Target, a DUF1828 domain-containing protein from Chitinilyticum: MHNDIELIFSPLQQKYTENDQTVEVCIYRLPDSGWTLEVVDQYNNSTIFDGEFESDQDAFDLFLSEIREQGIESFIGLAPGVVVH

Starting minibinder: QPPYSELGYDFDKLDLGQLGLSDENLVKILEIIVDEVKKNKPDMNMQGLLNRIAEEFGLSEKQQQMIKAVMVFIFMQN

Here is the predicted structure of the unmutated complex.
């Protein structure tokens, strides 16, 4: 067991574009952990999902489900320097 | 023992020496991260915080990658 300070990234990590808006879908884990889903918008605001996924595909499927139900705009935060909600 | 031992996280699992930071800066950075996680989980803006720390402490790209891993480690412990 290693005490590495490094994230392991999934090959499913990708940019996703809808309605002329693009987010980075980040899917990663620590060596001893399950997968984490983080969505980073164009302003470097991130939405990080609490909890771990057993597989990277489960994380990506949740992202797609959120897109389907809420739209990509649900991940787009405010421009730098403005925080509401 | 380590200057960050009172933060309440099991940092023995991480080789924080790999970061190449002074003890003073390491403690400051870890305190910032722990405070943000405790105040704002699950609504933490992880990428925004990483960017602010990188600029304040002049972190290299490698240091930023390692600090993100430390942030995730702390986030998952709460």
């Amino acid at each position: 067991m290693h005490n590495d300070i490094e994230l392991i990234f999934s090959p499913l990590q990708q940019k996703y574009t809808e309605n002329d808006q693009t987010v980075e879908v980040c899917i990663y884990r620590l060596p001893d952990s399950g997968w984490t889903l983080e969505v980073v918008d164009q302003y470097n605001n991130s939405t990080i999902f609490d909890g771990e996924f057993e597989s990277d595909q489960d994380a990506f499927d949740l992202f797609l489900s959120e897109i389907r139900e809420q739209g990509i705009e649900s991940f787009i935060g405010l421009a730098p320097g403005v925080v509401v909600h | 023992q380590p200057p960050y031992s009172e933060l309440g996280y099991d940092f023995d699992k991480l080789d924080l020496g790999q970061l190449g930071l002074s003890d003073e800066n390491l403690v400051k950075i870890l305190e910032i991260i722990v405070d943000e996680v405790k105040k704002n989980k699950p609504d933490m803006n992880m990428q925004g915080l990483l960017n602010r720390i990188a600029e304040e402490f002049g972190l290299s790209e490698k240091q930023q990658q390692m600090i993100k891993a430390v942030m995730v480690f702390i986030f998952m412990q709460n």

The site spans the target's strand residues Tyr28, Glu38 and Asn44 to Phe49, plus loop residues including Ile5 to Leu7, Leu30, Asp50 and Glu52. The binder meets it mainly with helix 3, the start of helix 2 and the loop just before that. All structures are models, and all outcomes are predictions drawn from them. Each round edits the template, meaning the best design so far.

## Round 1: F75W

Binder Phe75, in helix 3, rests against target Ile48 and Asp50. With F75W, predicted binding is about level with the template. The larger ring keeps the same partners, while binder Met46 loses its backbone hydrogen bond to target Ser46. Phe stays.

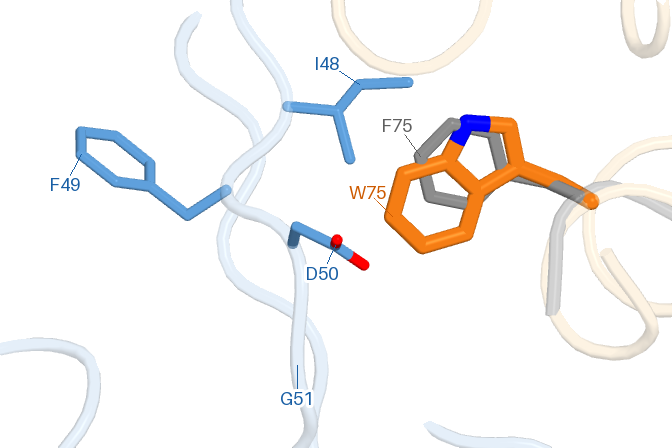
F75W near target Ile48, Phe49 and Asp50, with the old side chain gray, the new one orange and the target blue. Throughout, dashed lines are the polar contacts of just the one model drawn; the text goes by what most predictions agree on, which may be fewer bonds.

## Round 2: D12M, M46S, Q47H, N51T

In binder helix 2, Met46 and Gln47 make backbone hydrogen bonds to target Ser46; Met46 also contacts target Ile48, and Gln47 target Val40 and Asn44. Binder Asp12 and Asn51 graze target Asn3 and Asn44, respectively. Together the edits sharply lower predicted affinity, and no reliable pose emerges. Lost packing is plausible, but no single edit can be blamed.

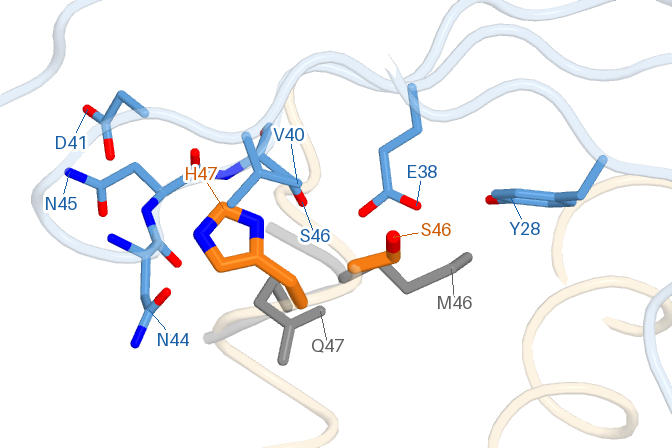
Q47H and M46S overlaid on the template's pose, near target Glu38, Val40, Asn44 and Ser46.

## Round 3: N51D

Binder Asn51 only brushes target Asn44. The Asp variant is expected to bind about as tightly as the template. It hydrogen bonds to that target residue, perhaps gaining only enough to pay for partly desolvating a charge. Asn stays.

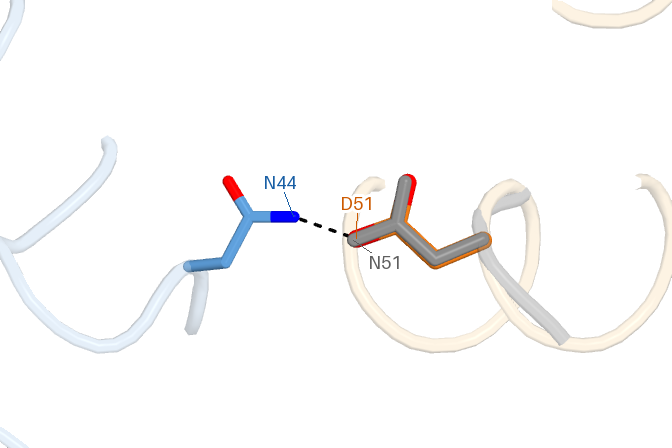
N51D beside target Asn44.

## Round 4: K68Q

Binder Lys68, in helix 3, lies against target Leu7 and Tyr28 and forms a salt bridge with target Glu38. K68Q is predicted to bind far more loosely, with no dependable pose. Gln is shorter and neutral, so losing the charge pair is a likely cause.

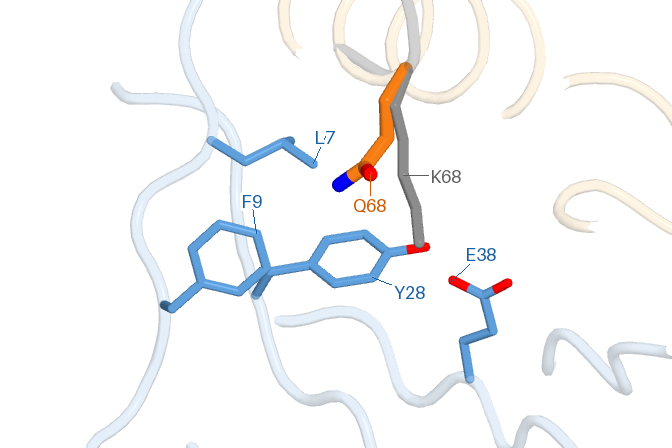
K68Q overlaid on the template's pose, near target Leu7, Tyr28 and Glu38.

## Round 5: D43S

Binder Asp43, in the loop before helix 2, has no consistent target contact. The change to Ser raises predicted affinity, and D43S enters the template.

Ser43 just reaches target Thr47 and Ile48. Binder Gln47 gains packing with target Asn45, and binder Asn51 bonds to the backbone of target Asn44, replacing a bond from binder Gly48. Removing a negative charge near an acidic target may let the loop settle better.

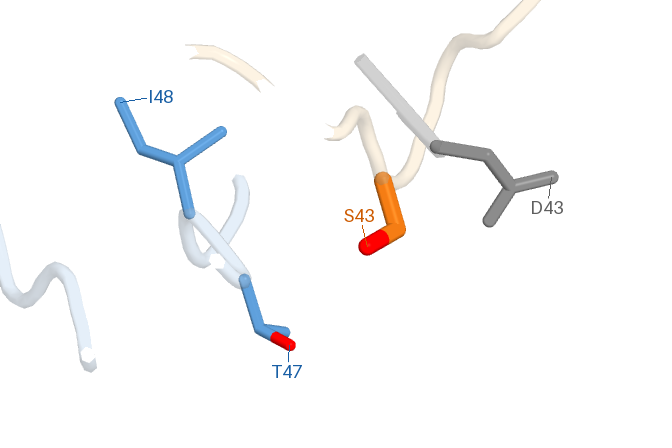
D43S beside target Thr47 and Ile48.

## Round 6: M46Y

Binder Met46 lies against target Ile48, its backbone bonded to target Ser46. The Tyr variant is modelled as a much looser binder. Both contacts survive, but binder Gln47 and Asn51 lose their recent gains, and binder Phe75 leaves target Asp50. The rigid ring probably displaces its neighbours where flexible Met fits.

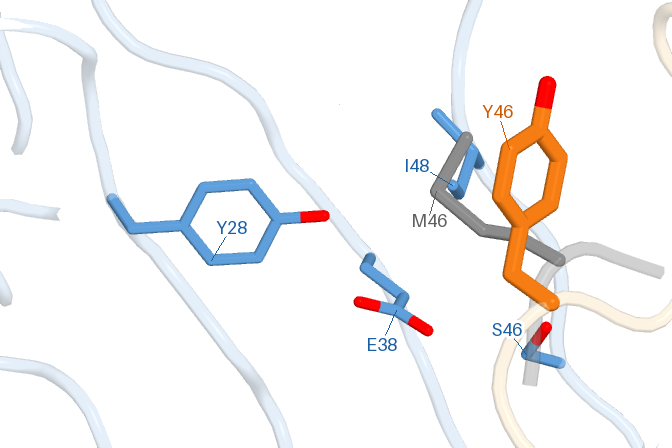
M46Y among target Tyr28, Glu38, Ser46 and Ile48.

## Round 7: N45T

Binder Asn45, just before helix 2, contacts and hydrogen bonds to the target's own Asn45, and also bonds to the backbone of target Ser46. Predicted binding is far weaker with N45T, and the pose is uncertain. Short, branched Thr probably cannot reproduce the amide's bonding geometry.

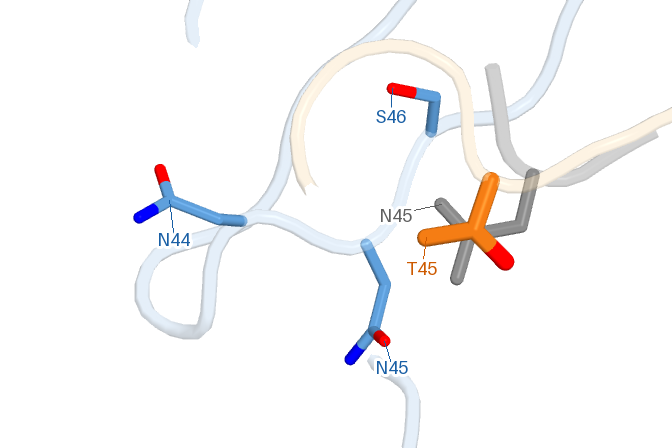
N45T overlaid on the template's pose, near target Asn44, Asn45 and Ser46.

## Round 8: V72M

Binder Val72, in helix 3, sits in a hydrophobic patch formed by target Leu7, Tyr28 and Leu30. V72M lowers predicted affinity. Met trades target Leu7 for Thr36, and the same three contacts vanish as in round 6. The patch seems to suit a compact side chain.

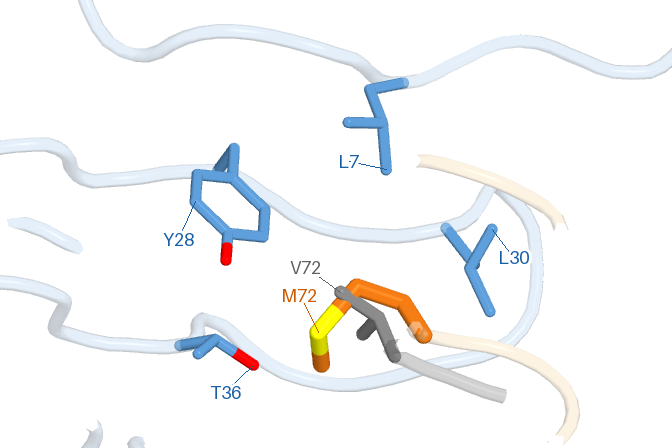
V72M among target Leu7, Tyr28, Leu30 and Thr36.

## Round 9: P42A

Binder Pro42, in the loop, leans on target Asp50. The Ala variant is predicted to bind more tightly, so P42A joins D43S in the template. Ala makes no lasting target contact, so contacts do not explain the gain. Freeing the backbone from proline's ring may help.

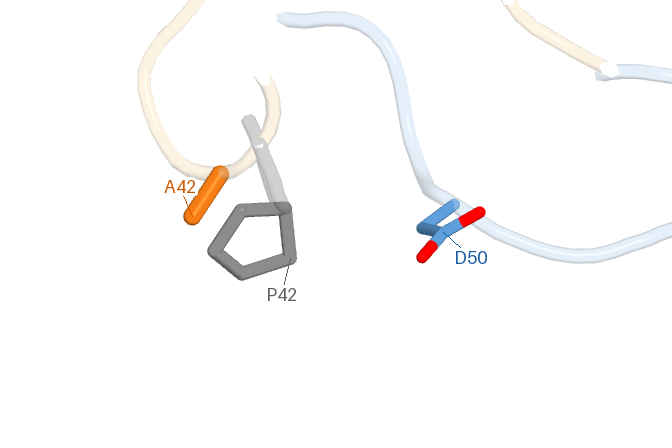
P42A near target Asp50.

## Round 10: N40Y

Binder Asn40, earlier in that loop, makes no regular contact with the target. N40Y is expected to bind far more loosely. Tyr stays clear of the target too, while binder Val70 picks up target Ile5 and binder Phe75 loses target Asp50. These shifts hardly explain so large a drop.

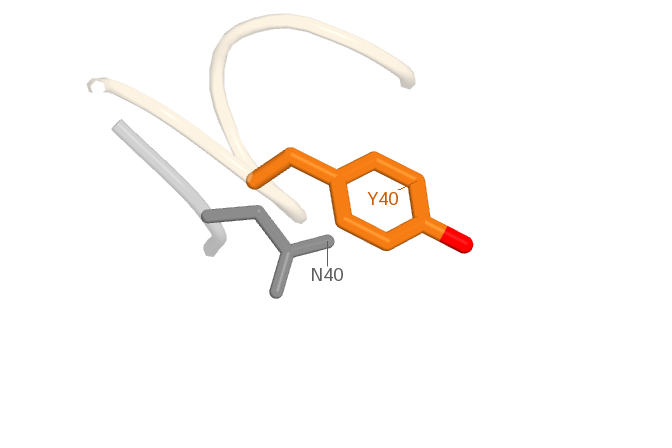
N40Y, with no target residue close enough to draw.

## Round 11: Q18K, N45H, K68Y, F73V

Binder Gln18 skims target Asn3 to Ile5, and binder Asn45 bonds to target Asn45 and Ser46. Binder Lys68 meets target Tyr28 and Glu38, and binder Phe73 covers target Leu30. The four edits greatly reduce predicted affinity and leave no trustworthy pose. Rounds 4 and 7 make positions 68 and 45 suspects, without isolating either here.

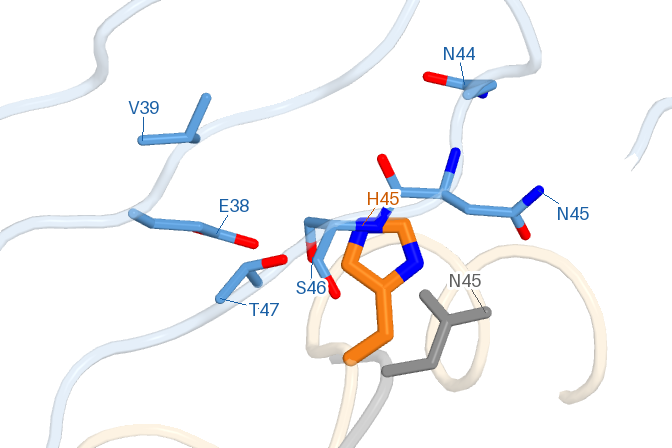
N45H overlaid on the template's pose, near target Asn44, Asn45, Ser46 and Thr47.

## Round 12: F75W

In the current template, binder Phe75 contacts target Ile48, Phe49 and Asp50. This time the Trp variant is predicted to be a looser binder. Its partners are unchanged, so contacts offer no explanation. The contrast with round 1 suggests that the neighbouring loop, edited since then, matters.

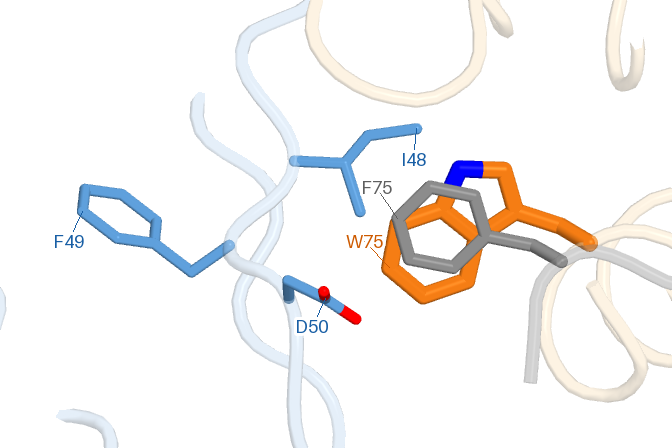
F75W against target Ile48, Phe49 and Asp50.

## Round 13: M76N

Binder Met76, late in helix 3, touches target Ser33 and Glu52. M76N is likely on par with the template in predicted binding. Asn hydrogen bonds to target Glu52, and binder Lys41 gains packing with target Asp50. This polar edge appears to accept either packing or a hydrogen bond. Met stays.

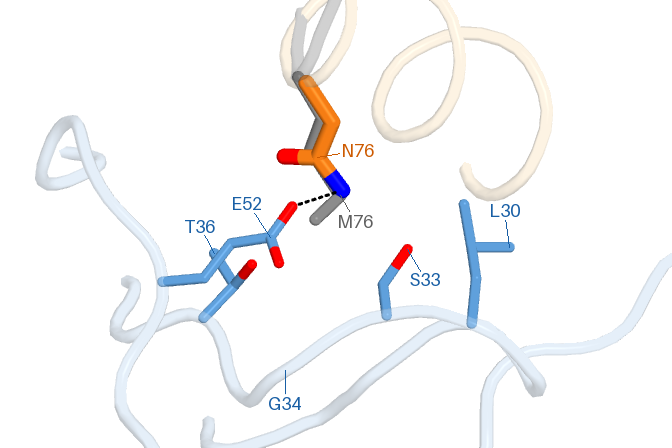
M76N near target Ser33 and Glu52.

## Round 14: D15E, L19V, N51M, K68Y

Binder loop residues Asp15 and Leu19 graze target Ile5. Binder Asn51 bonds to the side chain and backbone of target Asn44, and binder Lys68 meets target Tyr28 and Glu38. The combination cuts predicted affinity steeply.

Glu15 reaches target Asn3, and Val19 stays marginal. Met51 loses its hold on the target, while Tyr68 contacts target Leu7 and offers target Glu38 only a neutral hydrogen bond. The lost polar interactions may be responsible, but the edits cannot be separated.

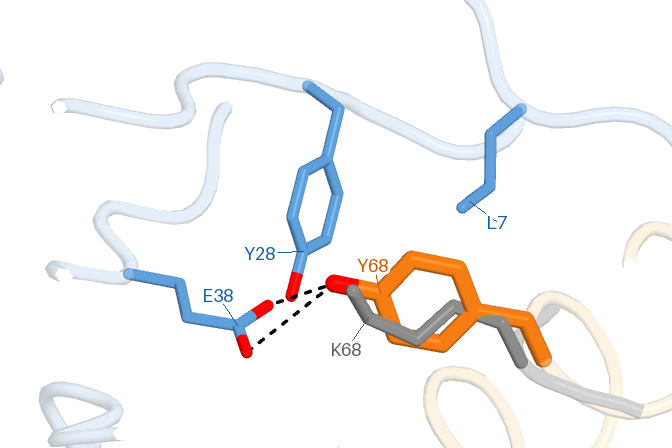
K68Y among target Leu7, Tyr28 and Glu38.

## Round 15: D12Y

Binder Asp12, in an early loop, has no stable target partner. The Tyr variant is modelled as a far looser binder, without a credible pose. Contacts cannot account for this; Asp may help shape the binder itself.

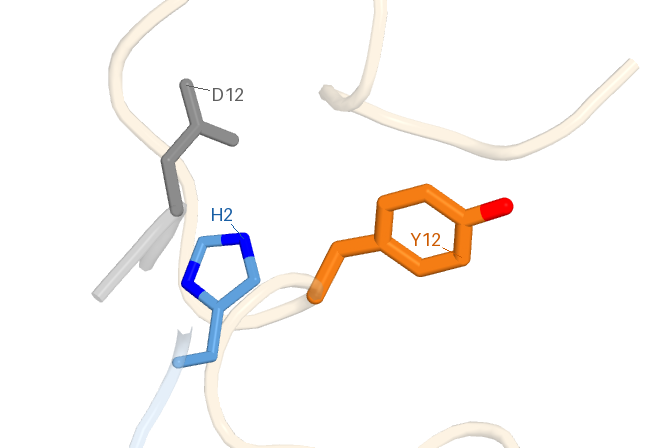
D12Y overlaid on the template's pose, near target His2.

## Round 16: Q18L

Binder Gln18, also in a loop, lightly touches target Asn3, Asp4 and Ile5. With Q18L, expected binding is about the same. Leu only skims target Asp4 and Ile5, probably burying too little surface to matter. Gln stays.

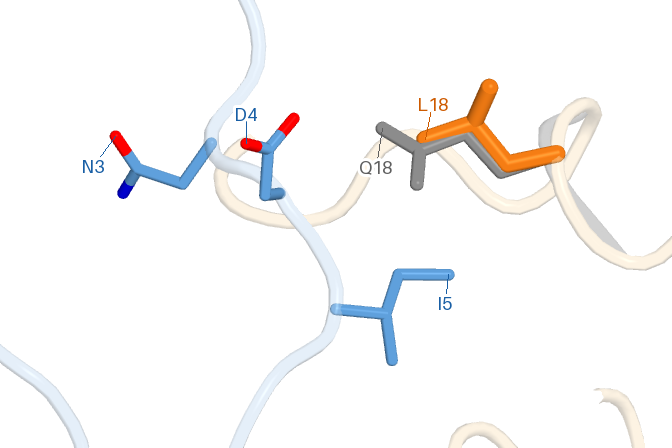
Q18L near target Asn3, Asp4 and Ile5.

## Round 17: N40Y, A42G, F75W, M76N

Binder Asn40 and Ala42 have no persistent target contacts. Binder Phe75 lies on target Ile48 to Asp50, and binder Met76 on target Ser33 and Glu52. Together the edits raise predicted affinity, and all four enter the template.

Gly42 now hydrogen bonds through its backbone to target Asp50, and binder Met44 pairs backbones with target Ile48. Trp75 adds a bond to the backbone of target Phe49, Asn76 bonds to target Glu52, and Tyr40 remains out of contact. Binder Lys41 loses its salt bridge to target Asp50, and binder Lys68 its packing with target Tyr28.

Flexible Gly may let the loop align with the target strand. However, A42G is never tested alone, and the other three were level or worse singly, so the credit belongs to the combination.

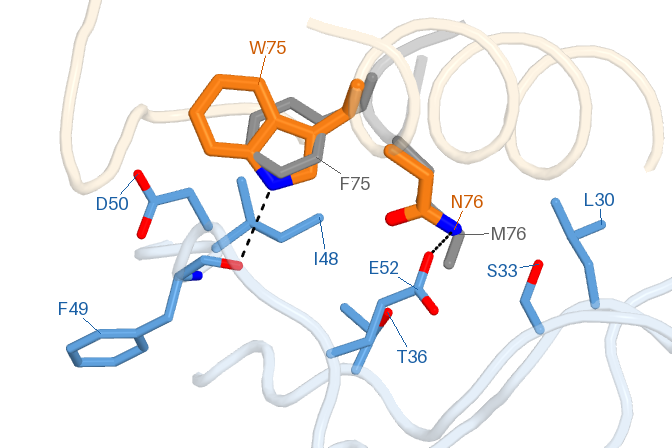
F75W and M76N near target Ile48, Phe49, Asp50 and Glu52.

## Round 18: N78Q

Binder Asn78, the terminal residue, has no sustained target contact. The Gln variant is predicted to bind about as tightly as the template. It also stays off the target, which probably explains the indifference. Asn stays.

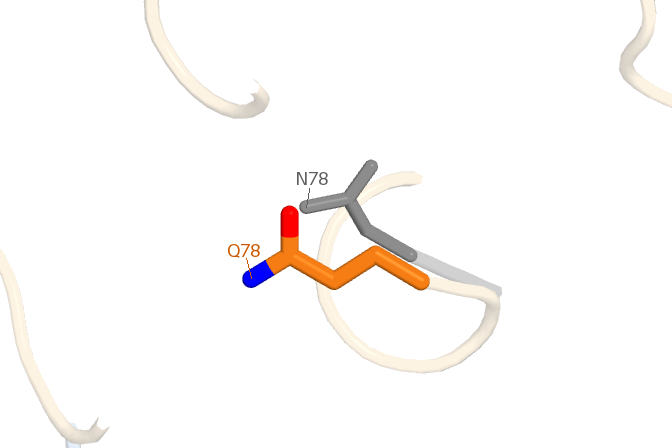
N78Q, with no target residue within drawing range.

## What this target wants

The best design comes from round 17 and carries N40Y, P42G, D43S, F75W and M76N. It is predicted to bind far better than the start, with a confidently modelled interface.

Final sequence: QPPYSELGYDFDKLDLGQLGLSDENLVKILEIIVDEVKKYKGSMNMQGLLNRIAEEFGLSEKQQQMIKAVMVFIWNQN

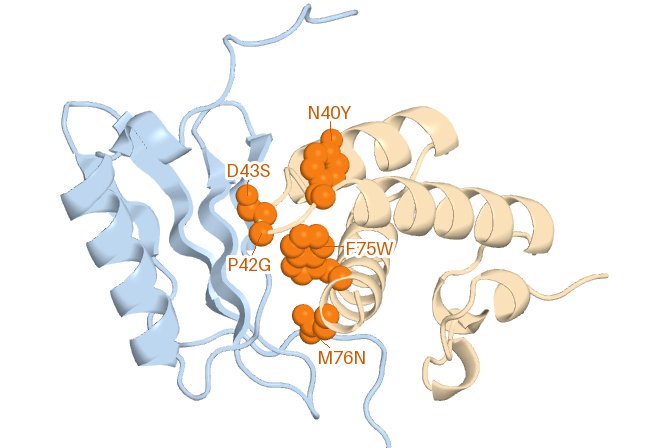
The final complex, with the target pale blue, the binder pale orange and the changed side chains as orange spheres.

The predictions favor a binder that follows the target's Asn44 to Asp50 stretch with hydrogen bonds, many through the backbone. On the binder, that means small, uncharged residues at 42 and 43, amides at 45, 47 and 51, and flexible Met at 46 against target Ile48.

In binder helix 3, they favor positive Lys68 opposite target Glu38, with Ala69, compact Val72 and Phe73 covering the hydrophobic surface around target Leu7, Tyr28 and Leu30. Binder position 75 suits an aromatic ring, and 76 accepts Met or Asn beside target Glu52. Trp75 and Tyr40 are supported only as part of the round 17 combination.

The modelled losses argue against neutralizing binder Lys68, replacing binder Asn45, or adding bulk at binder positions 46 and 72. Binder Asp12 is also worth keeping, even though it sits outside the final interface.